Interviewer: The target is ribosome-binding factor A from Bacteria candidate phyla.

Target sequence: MATNRIKQINALLQSQLSRLLLKELDFKEGIIATVIKVDTTKDLSICRVFLSVMPEKETRETLKFLRRNVVSLQMALNKKVFLRKTPKLVFLPYQETEEIRVEKLLEEL

Starting binder: DEEEEEEDPKDTLIVEAQQLIHIAFKRYIKAKKSNSSSSSEKSSGKLSFKKFMKALNKLYKLIEKYPSNGGFREELEEFLIDLQKQLIEFQKPN

Designer: All structures here are computed, so every effect on binding is a prediction, not a measurement.

Interviewer: The first mutant carries L20->I, F72->Y, E78->K and L83->M. Binder L20 lies against target V102 and L106, F72 against target R19, and L83 against target I32; E78 has no steady partner. What happens?

Designer: It is predicted to bind better and becomes the incumbent. I20 meets target L105 and L106, Y72 and M83 keep their predecessors' partners, and K78 stays free. Isoleucine may fit that hydrophobic helix face better, though no replacement can be credited alone.

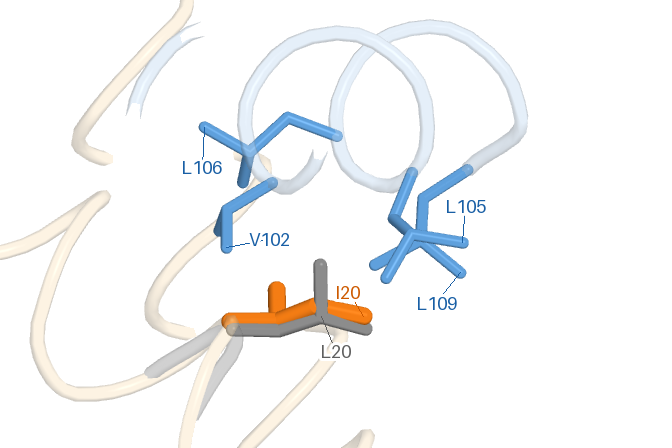
L20->I near target V102, L105, L106 and L109, with the old side chain gray, the new one orange and target residues blue. In every panel, a dashed line is a polar contact in that particular model; the text follows the consensus of the predictions, so the two can differ.

Interviewer: What about E4->Q, K58->E, G71->P and Y72->S? Binder E4 forms a salt bridge with target R5, K58 grazes target L109, Y72 touches target R19, and G71 has no regular contact.

Designer: The predicted effect is strongly negative, and the binder's placement becomes too uncertain to read contacts. Losing a charge pair and an aromatic ring could contribute, as could proline restricting the loop.

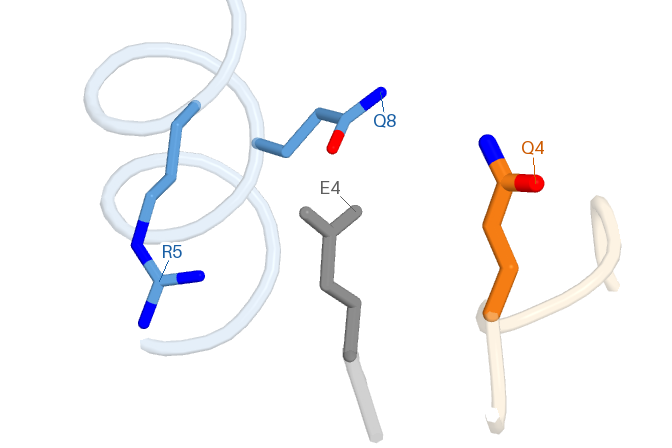
E4->Q near target R5 and Q8, with the mutant laid onto the earlier design's pose.

Interviewer: And E75->D with D82->K? In the binder's third helix, E75 rests against target L22 and K23, and D82 against target I32.

Designer: The modelled interaction gets weaker, with no dependable arrangement of the chains. Aspartate may be too short to reach, and lysine reverses the charge at 82.

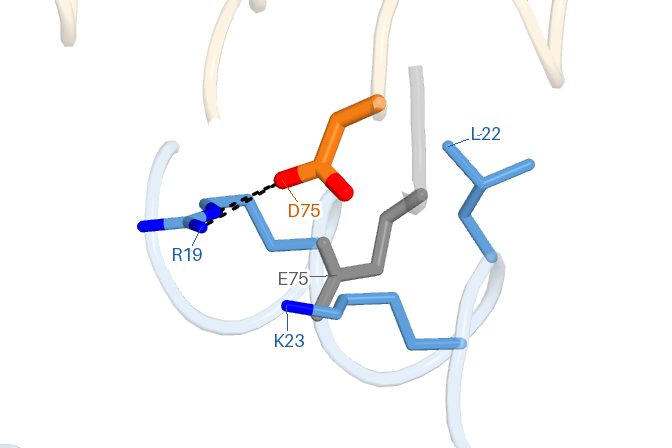
E75->D beside target R19, L22 and K23.

Interviewer: Take V15->L and A24->K, in the binder's first helix. V15 touches target Q14 and S15, and A24 touches target L106.

Designer: This mutant is predicted to bind much worse. Its contacts are unresolved, but both side chains grow, so crowding is plausible, and lysine puts a charge beside a hydrophobic residue.

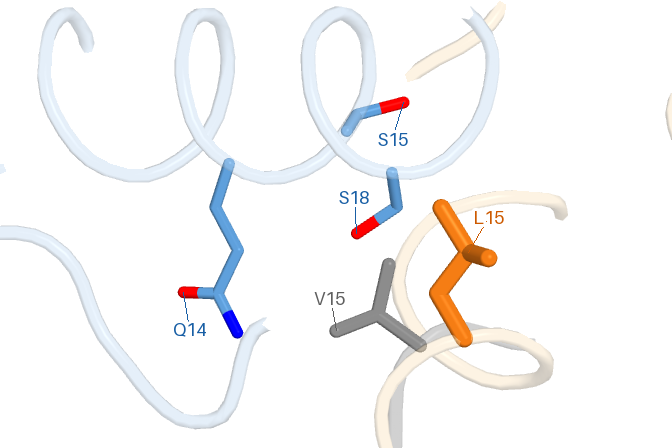
V15->L beside target Q14, S15 and S18.

Interviewer: How do Q18->L, K26->Y, F79->Y and D82->A fare? Binder Q18 skims target S18, L22 and T34. K26 hydrogen-bonds to target S52 and touches M54. F79 meets target L22 and I32, and D82 also meets I32.

Designer: The modelled interface deteriorates sharply, leaving no trustworthy pose. A bulky ring at 26 might fit poorly against the target's strand, but any of these replacements could be responsible.

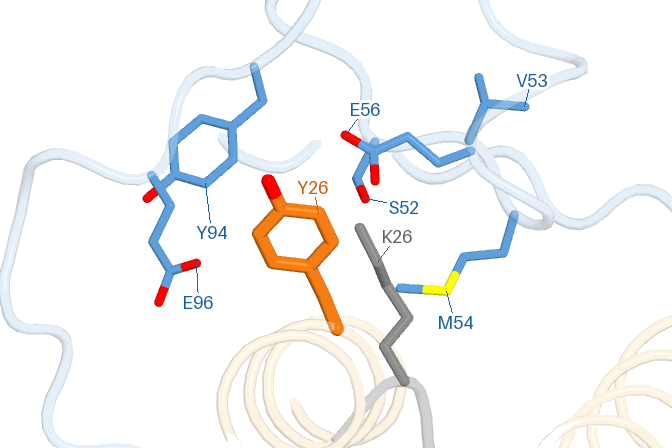
K26->Y near target S52, V53, M54, E56, Y94 and E96.

Interviewer: Suppose we take K51->N and K78->Y. Binder K51, in the second helix, leans on target L106, while K78 has no steady partner.

Designer: The predicted effect is negative, and the new contacts are uncertain. Short, polar asparagine probably covers a leucine less well than lysine's hydrocarbon stem does.

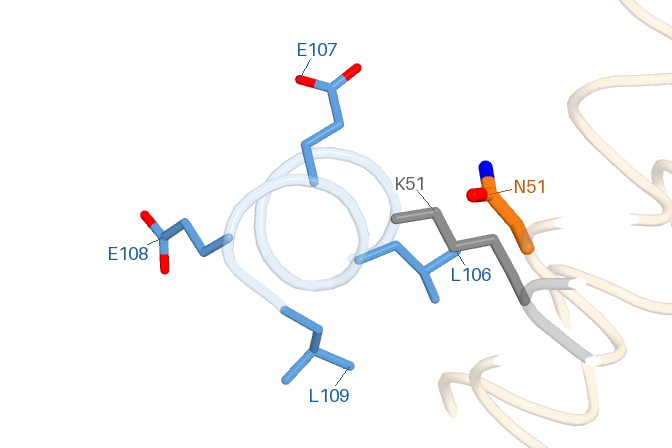
K51->N near target L106, E107, E108 and L109.

Interviewer: What of A24->M, M83->F and Q86->S? Binder A24 adjoins target L106. M83 and Q86 touch target I32, and Q86 hydrogen-bonds to the backbone of target G30.

Designer: The modelled interaction gets far weaker, without a reliable pose. Serine may fall short of that backbone, while methionine and phenylalanine could crowd their sites.

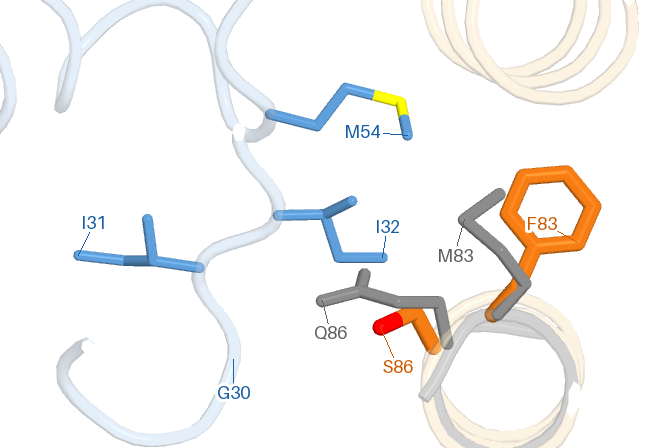
Q86->S and M83->F near target G30, I31, I32 and M54.

Interviewer: Consider E5->I, A24->F, A55->L and Q86->I. Binder E5 touches target F82 and A55 brushes target L109; A24 and Q86 still meet target L106 and the G30 loop, respectively.

Designer: It is predicted to bind far worse, with its position unsettled. Isoleucine cannot supply glutamine's side-chain hydrogen bond. Lysine, methionine and phenylalanine at 24 have now all accompanied large setbacks, suggesting little room there, although none is tested alone.

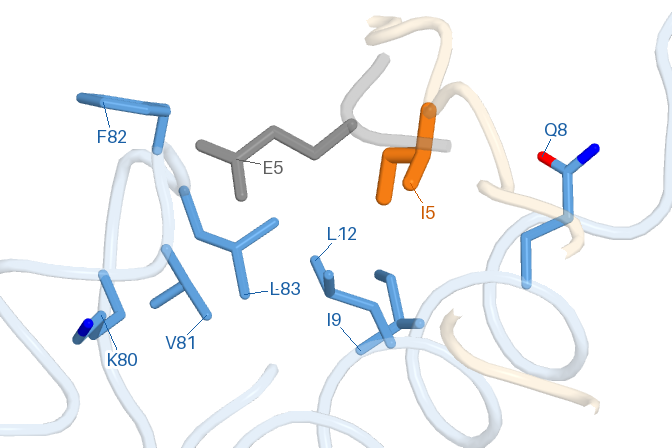
E5->I near target Q8, I9, L12, K80, V81, F82 and L83.

Interviewer: And E7->K, I29->W, E75->D and F79->V? Binder E7 touches target S15, and I29 has no lasting contact. E75 and F79 share target L22, also reaching target K23 and I32, respectively.

Designer: The predicted effect is heavily negative. No clear binding arrangement emerges, but shortening both 75 and 79 plausibly leaves target L22 poorly covered.

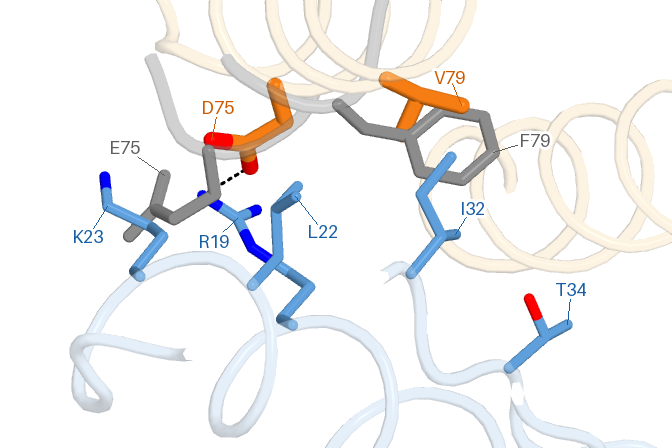
E75->D and F79->V near target R19, L22, K23, I32 and T34.

Interviewer: Here are I20->R, F25->G, R27->V and F79->T. Binder I20 contacts target L105 and L106, F25 target M54, and F79 target L22 and I32. R27 forms a salt bridge with target E103.

Designer: The modelled interface deteriorates severely, and the pose is unreliable. The likely costs are a charge among leucines, the loss of aromatic rings and an ion pair, and a helix loosened by glycine.

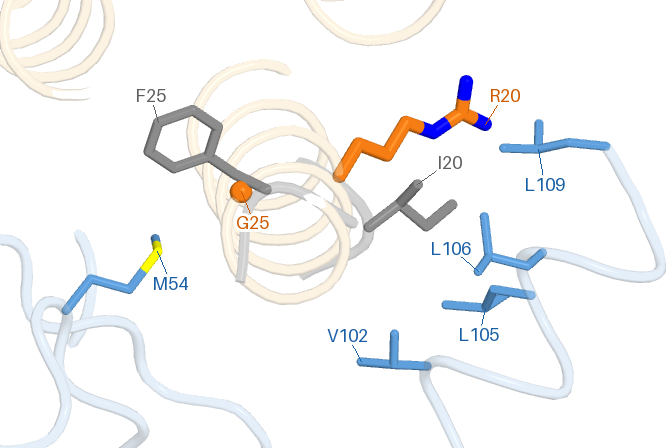
I20->R and F25->G near target M54, V102, L105, L106 and L109.

Interviewer: What follows from E7->D, R27->K, E75->T and M83->L? The old side chains meet target S15, E103, L22 with K23, and I32, respectively.

Designer: Although the charges at 7 and 27 survive, the mutant is predicted to bind much worse. Its contacts cannot be trusted. Every replacement shortens a side chain, so reach may matter.

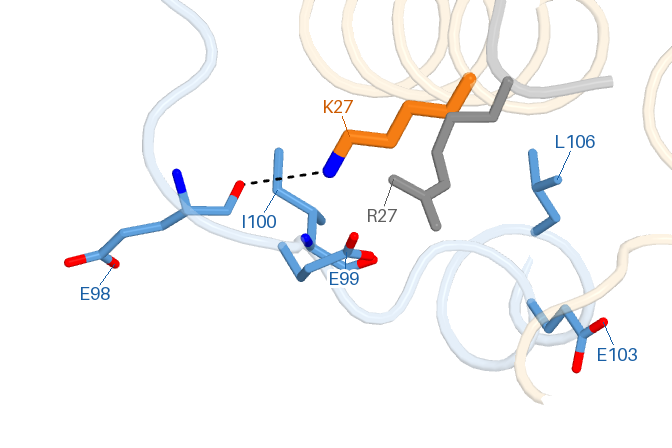
R27->K near target E98, E99, I100, E103 and L106.

Interviewer: How about N35->P and K51->I? Binder N35 sits in a loop with no steady target contact, and K51 lies against target L106.

Designer: The modelled interaction gets much stronger, making this the incumbent. I51 touches target V102, E103 and L106. Elsewhere, binder L13 reaches target L109 and I23 reaches target I100, although binder R27 loses its salt bridge to target E103 and binder E16 approaches the like-charged target E108. Given the earlier asparagine result, position 51 seems to favor nonpolar surface. P35 makes no steady contact but might help by stiffening its loop.

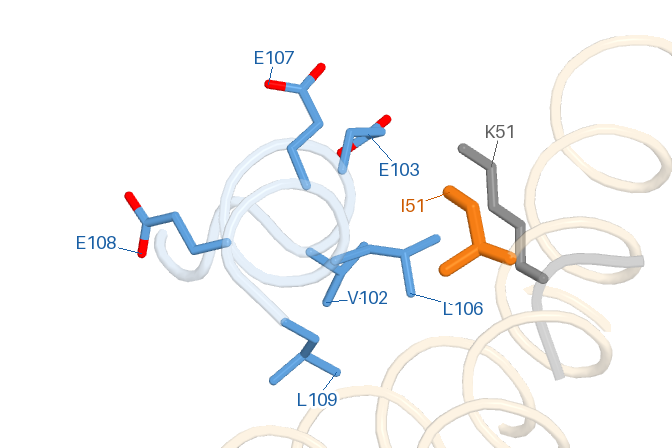
K51->I near target V102, E103, L106, E107, E108 and L109.

Interviewer: Now take F25->L, K26->V and F79->Y. Binder F25 and K26 touch target M54, with K26 hydrogen-bonding to target S52 and the V53 backbone. F79 contacts target I32.

Designer: The modelled interface improves, and this mutant takes over as incumbent. L25 keeps target M54, while V26 gives up the hydrogen bonds and only skims the area. Y79 meets target L22 and I32 and hydrogen-bonds to T34. Binder I29 also gains target M54, and binder D11 pairs with target R19. Tyrosine's hydroxyl plausibly helps, but F79->Y also appeared in an earlier setback, so the surrounding residues probably matter.

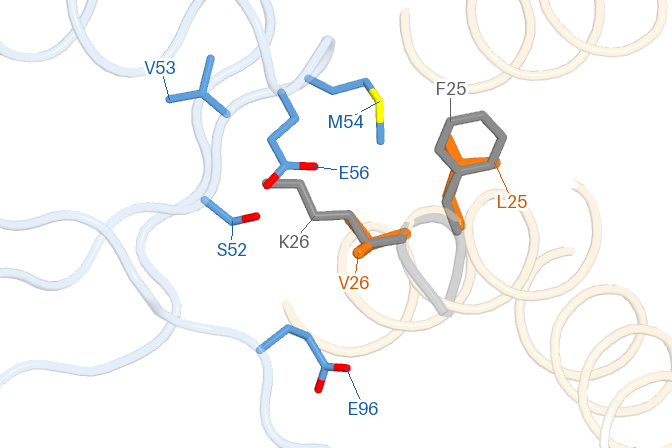
K26->V and F25->L near target S52, V53, M54, E56 and E96.

Interviewer: What about E3->D, E7->P, R27->M and A55->V? Binder E3 pairs with target R5, E7 touches target A11 and hydrogen-bonds to S15, and A55 grazes target L106. R27 now touches target E98, forms a salt bridge with E96 and hydrogen-bonds to the I100 backbone.

Designer: The predicted effect is strongly negative. D3 shifts to target F82, P7 rests on target A11 and L12, and M27 and V55 merely brush target I100 and L105, respectively. Binder L13 and I20 lose target L109 and L106. The missing polar links at 3, 7 and 27 probably contribute.

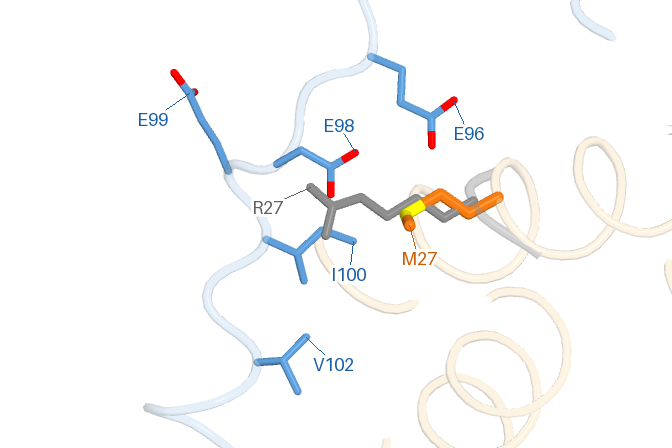
R27->M near target E96, E98, E99, I100 and V102.

Interviewer: And E7->D, I23->L, R27->K and Y72->L? Binder I23 nestles against target I36, I100 and V102, and Y72 against target R19. E7 and R27 have the partners just described.

Designer: This mutant is predicted to bind far worse. D7 loses steady contact, and K27 only skims target I100 and V102. L23 keeps target I36 but trades I100 and V102 for Y94, while L72 touches target R19 and K23. Preserving charge or hydrophobicity is apparently insufficient when shape changes.

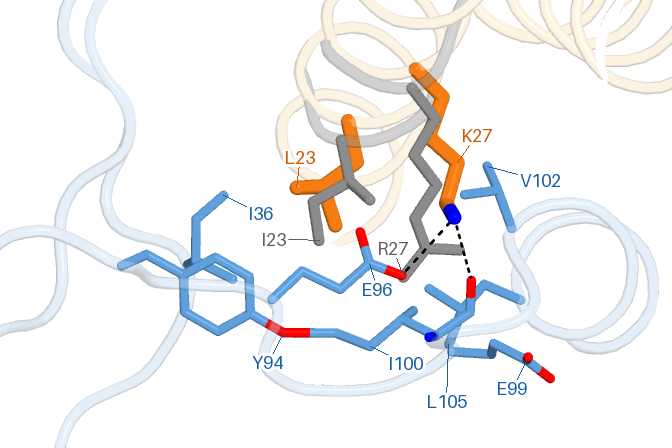
I23->L and R27->K near target I36, Y94, E96, E99, I100, V102 and L105.

Interviewer: What do E7->L, Q19->H, V26->R and I29->W do? Binder E7 hydrogen-bonds to target S15, and Q19 to the backbone of target I36. V26 grazes target S52, M54 and E96, and I29 touches M54.

Designer: The modelled interaction gets much weaker. L7 and H19 still touch target A11 and I36, respectively, but without hydrogen bonds, and binder I23 loses I36. R26 and W29 both contact target M54, and R26 gains a salt bridge to target E56. That bridge seemingly cannot offset the losses.

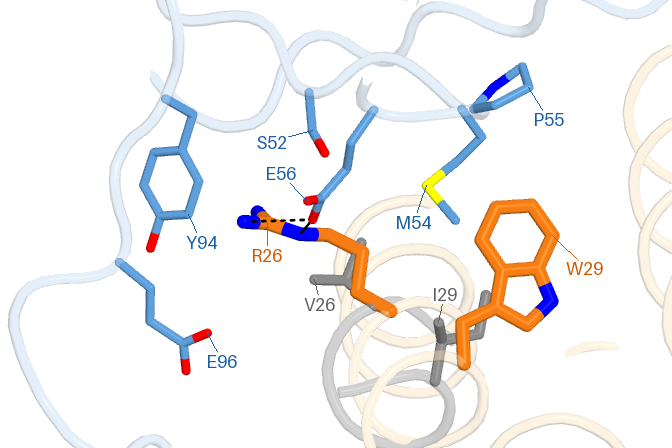
V26->R and I29->W near target S52, M54, P55, E56, Y94 and E96.

Interviewer: Which design comes out best?

Designer: The incumbent carrying L20->I, F25->L, K26->V, N35->P, K51->I, F72->Y, E78->K, F79->Y and L83->M. It is predicted to bind far better than the start, with a confidently modelled interface.

Final binder: DEEEEEEDPKDTLIVEAQQIIHIALVRYIKAKKSPSSSSSEKSSGKLSFKIFMKALNKLYKLIEKYPSNGGYREELEKYLIDMQKQLIEFQKPN

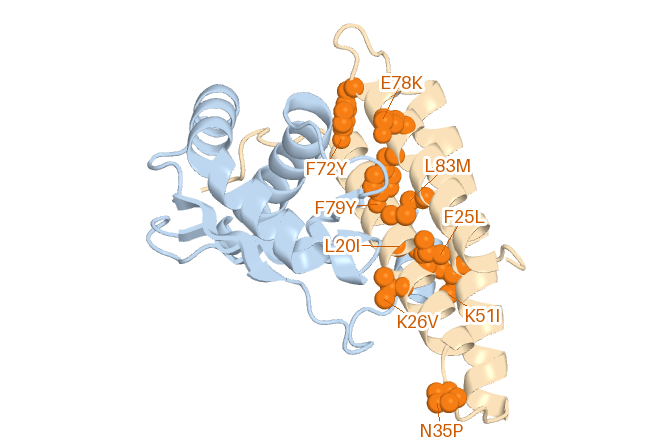
The whole final complex, with the target pale blue, the binder pale orange and side chains that differ from the start as orange spheres.

Interviewer: What does this target want from a binder?

Designer: The predictions favor hydrophobic coverage of the target's I100 to L109 stretch by binder L13, I20, I23 and I51. They also favor binder L25 and I29 against target M54, and Y79 and M83 against target I32, with the tyrosine bonding to target T34.

Polar side chains need the right reach: binder E7 to target S15, Q19 to the target I36 backbone, H22 to target T34 and S52, R27 to target E96 and the I100 backbone, and Q86 to the target G30 backbone. Binder E3 and D11 complement target R5 and R19.

The predictions disfavor enlarging binder A24, shortening E75, shrinking the ring at 79, putting a charge at 20, and replacing E7 or R27, even with the same charge. Because the replacements come in groups, these preferences remain inferences.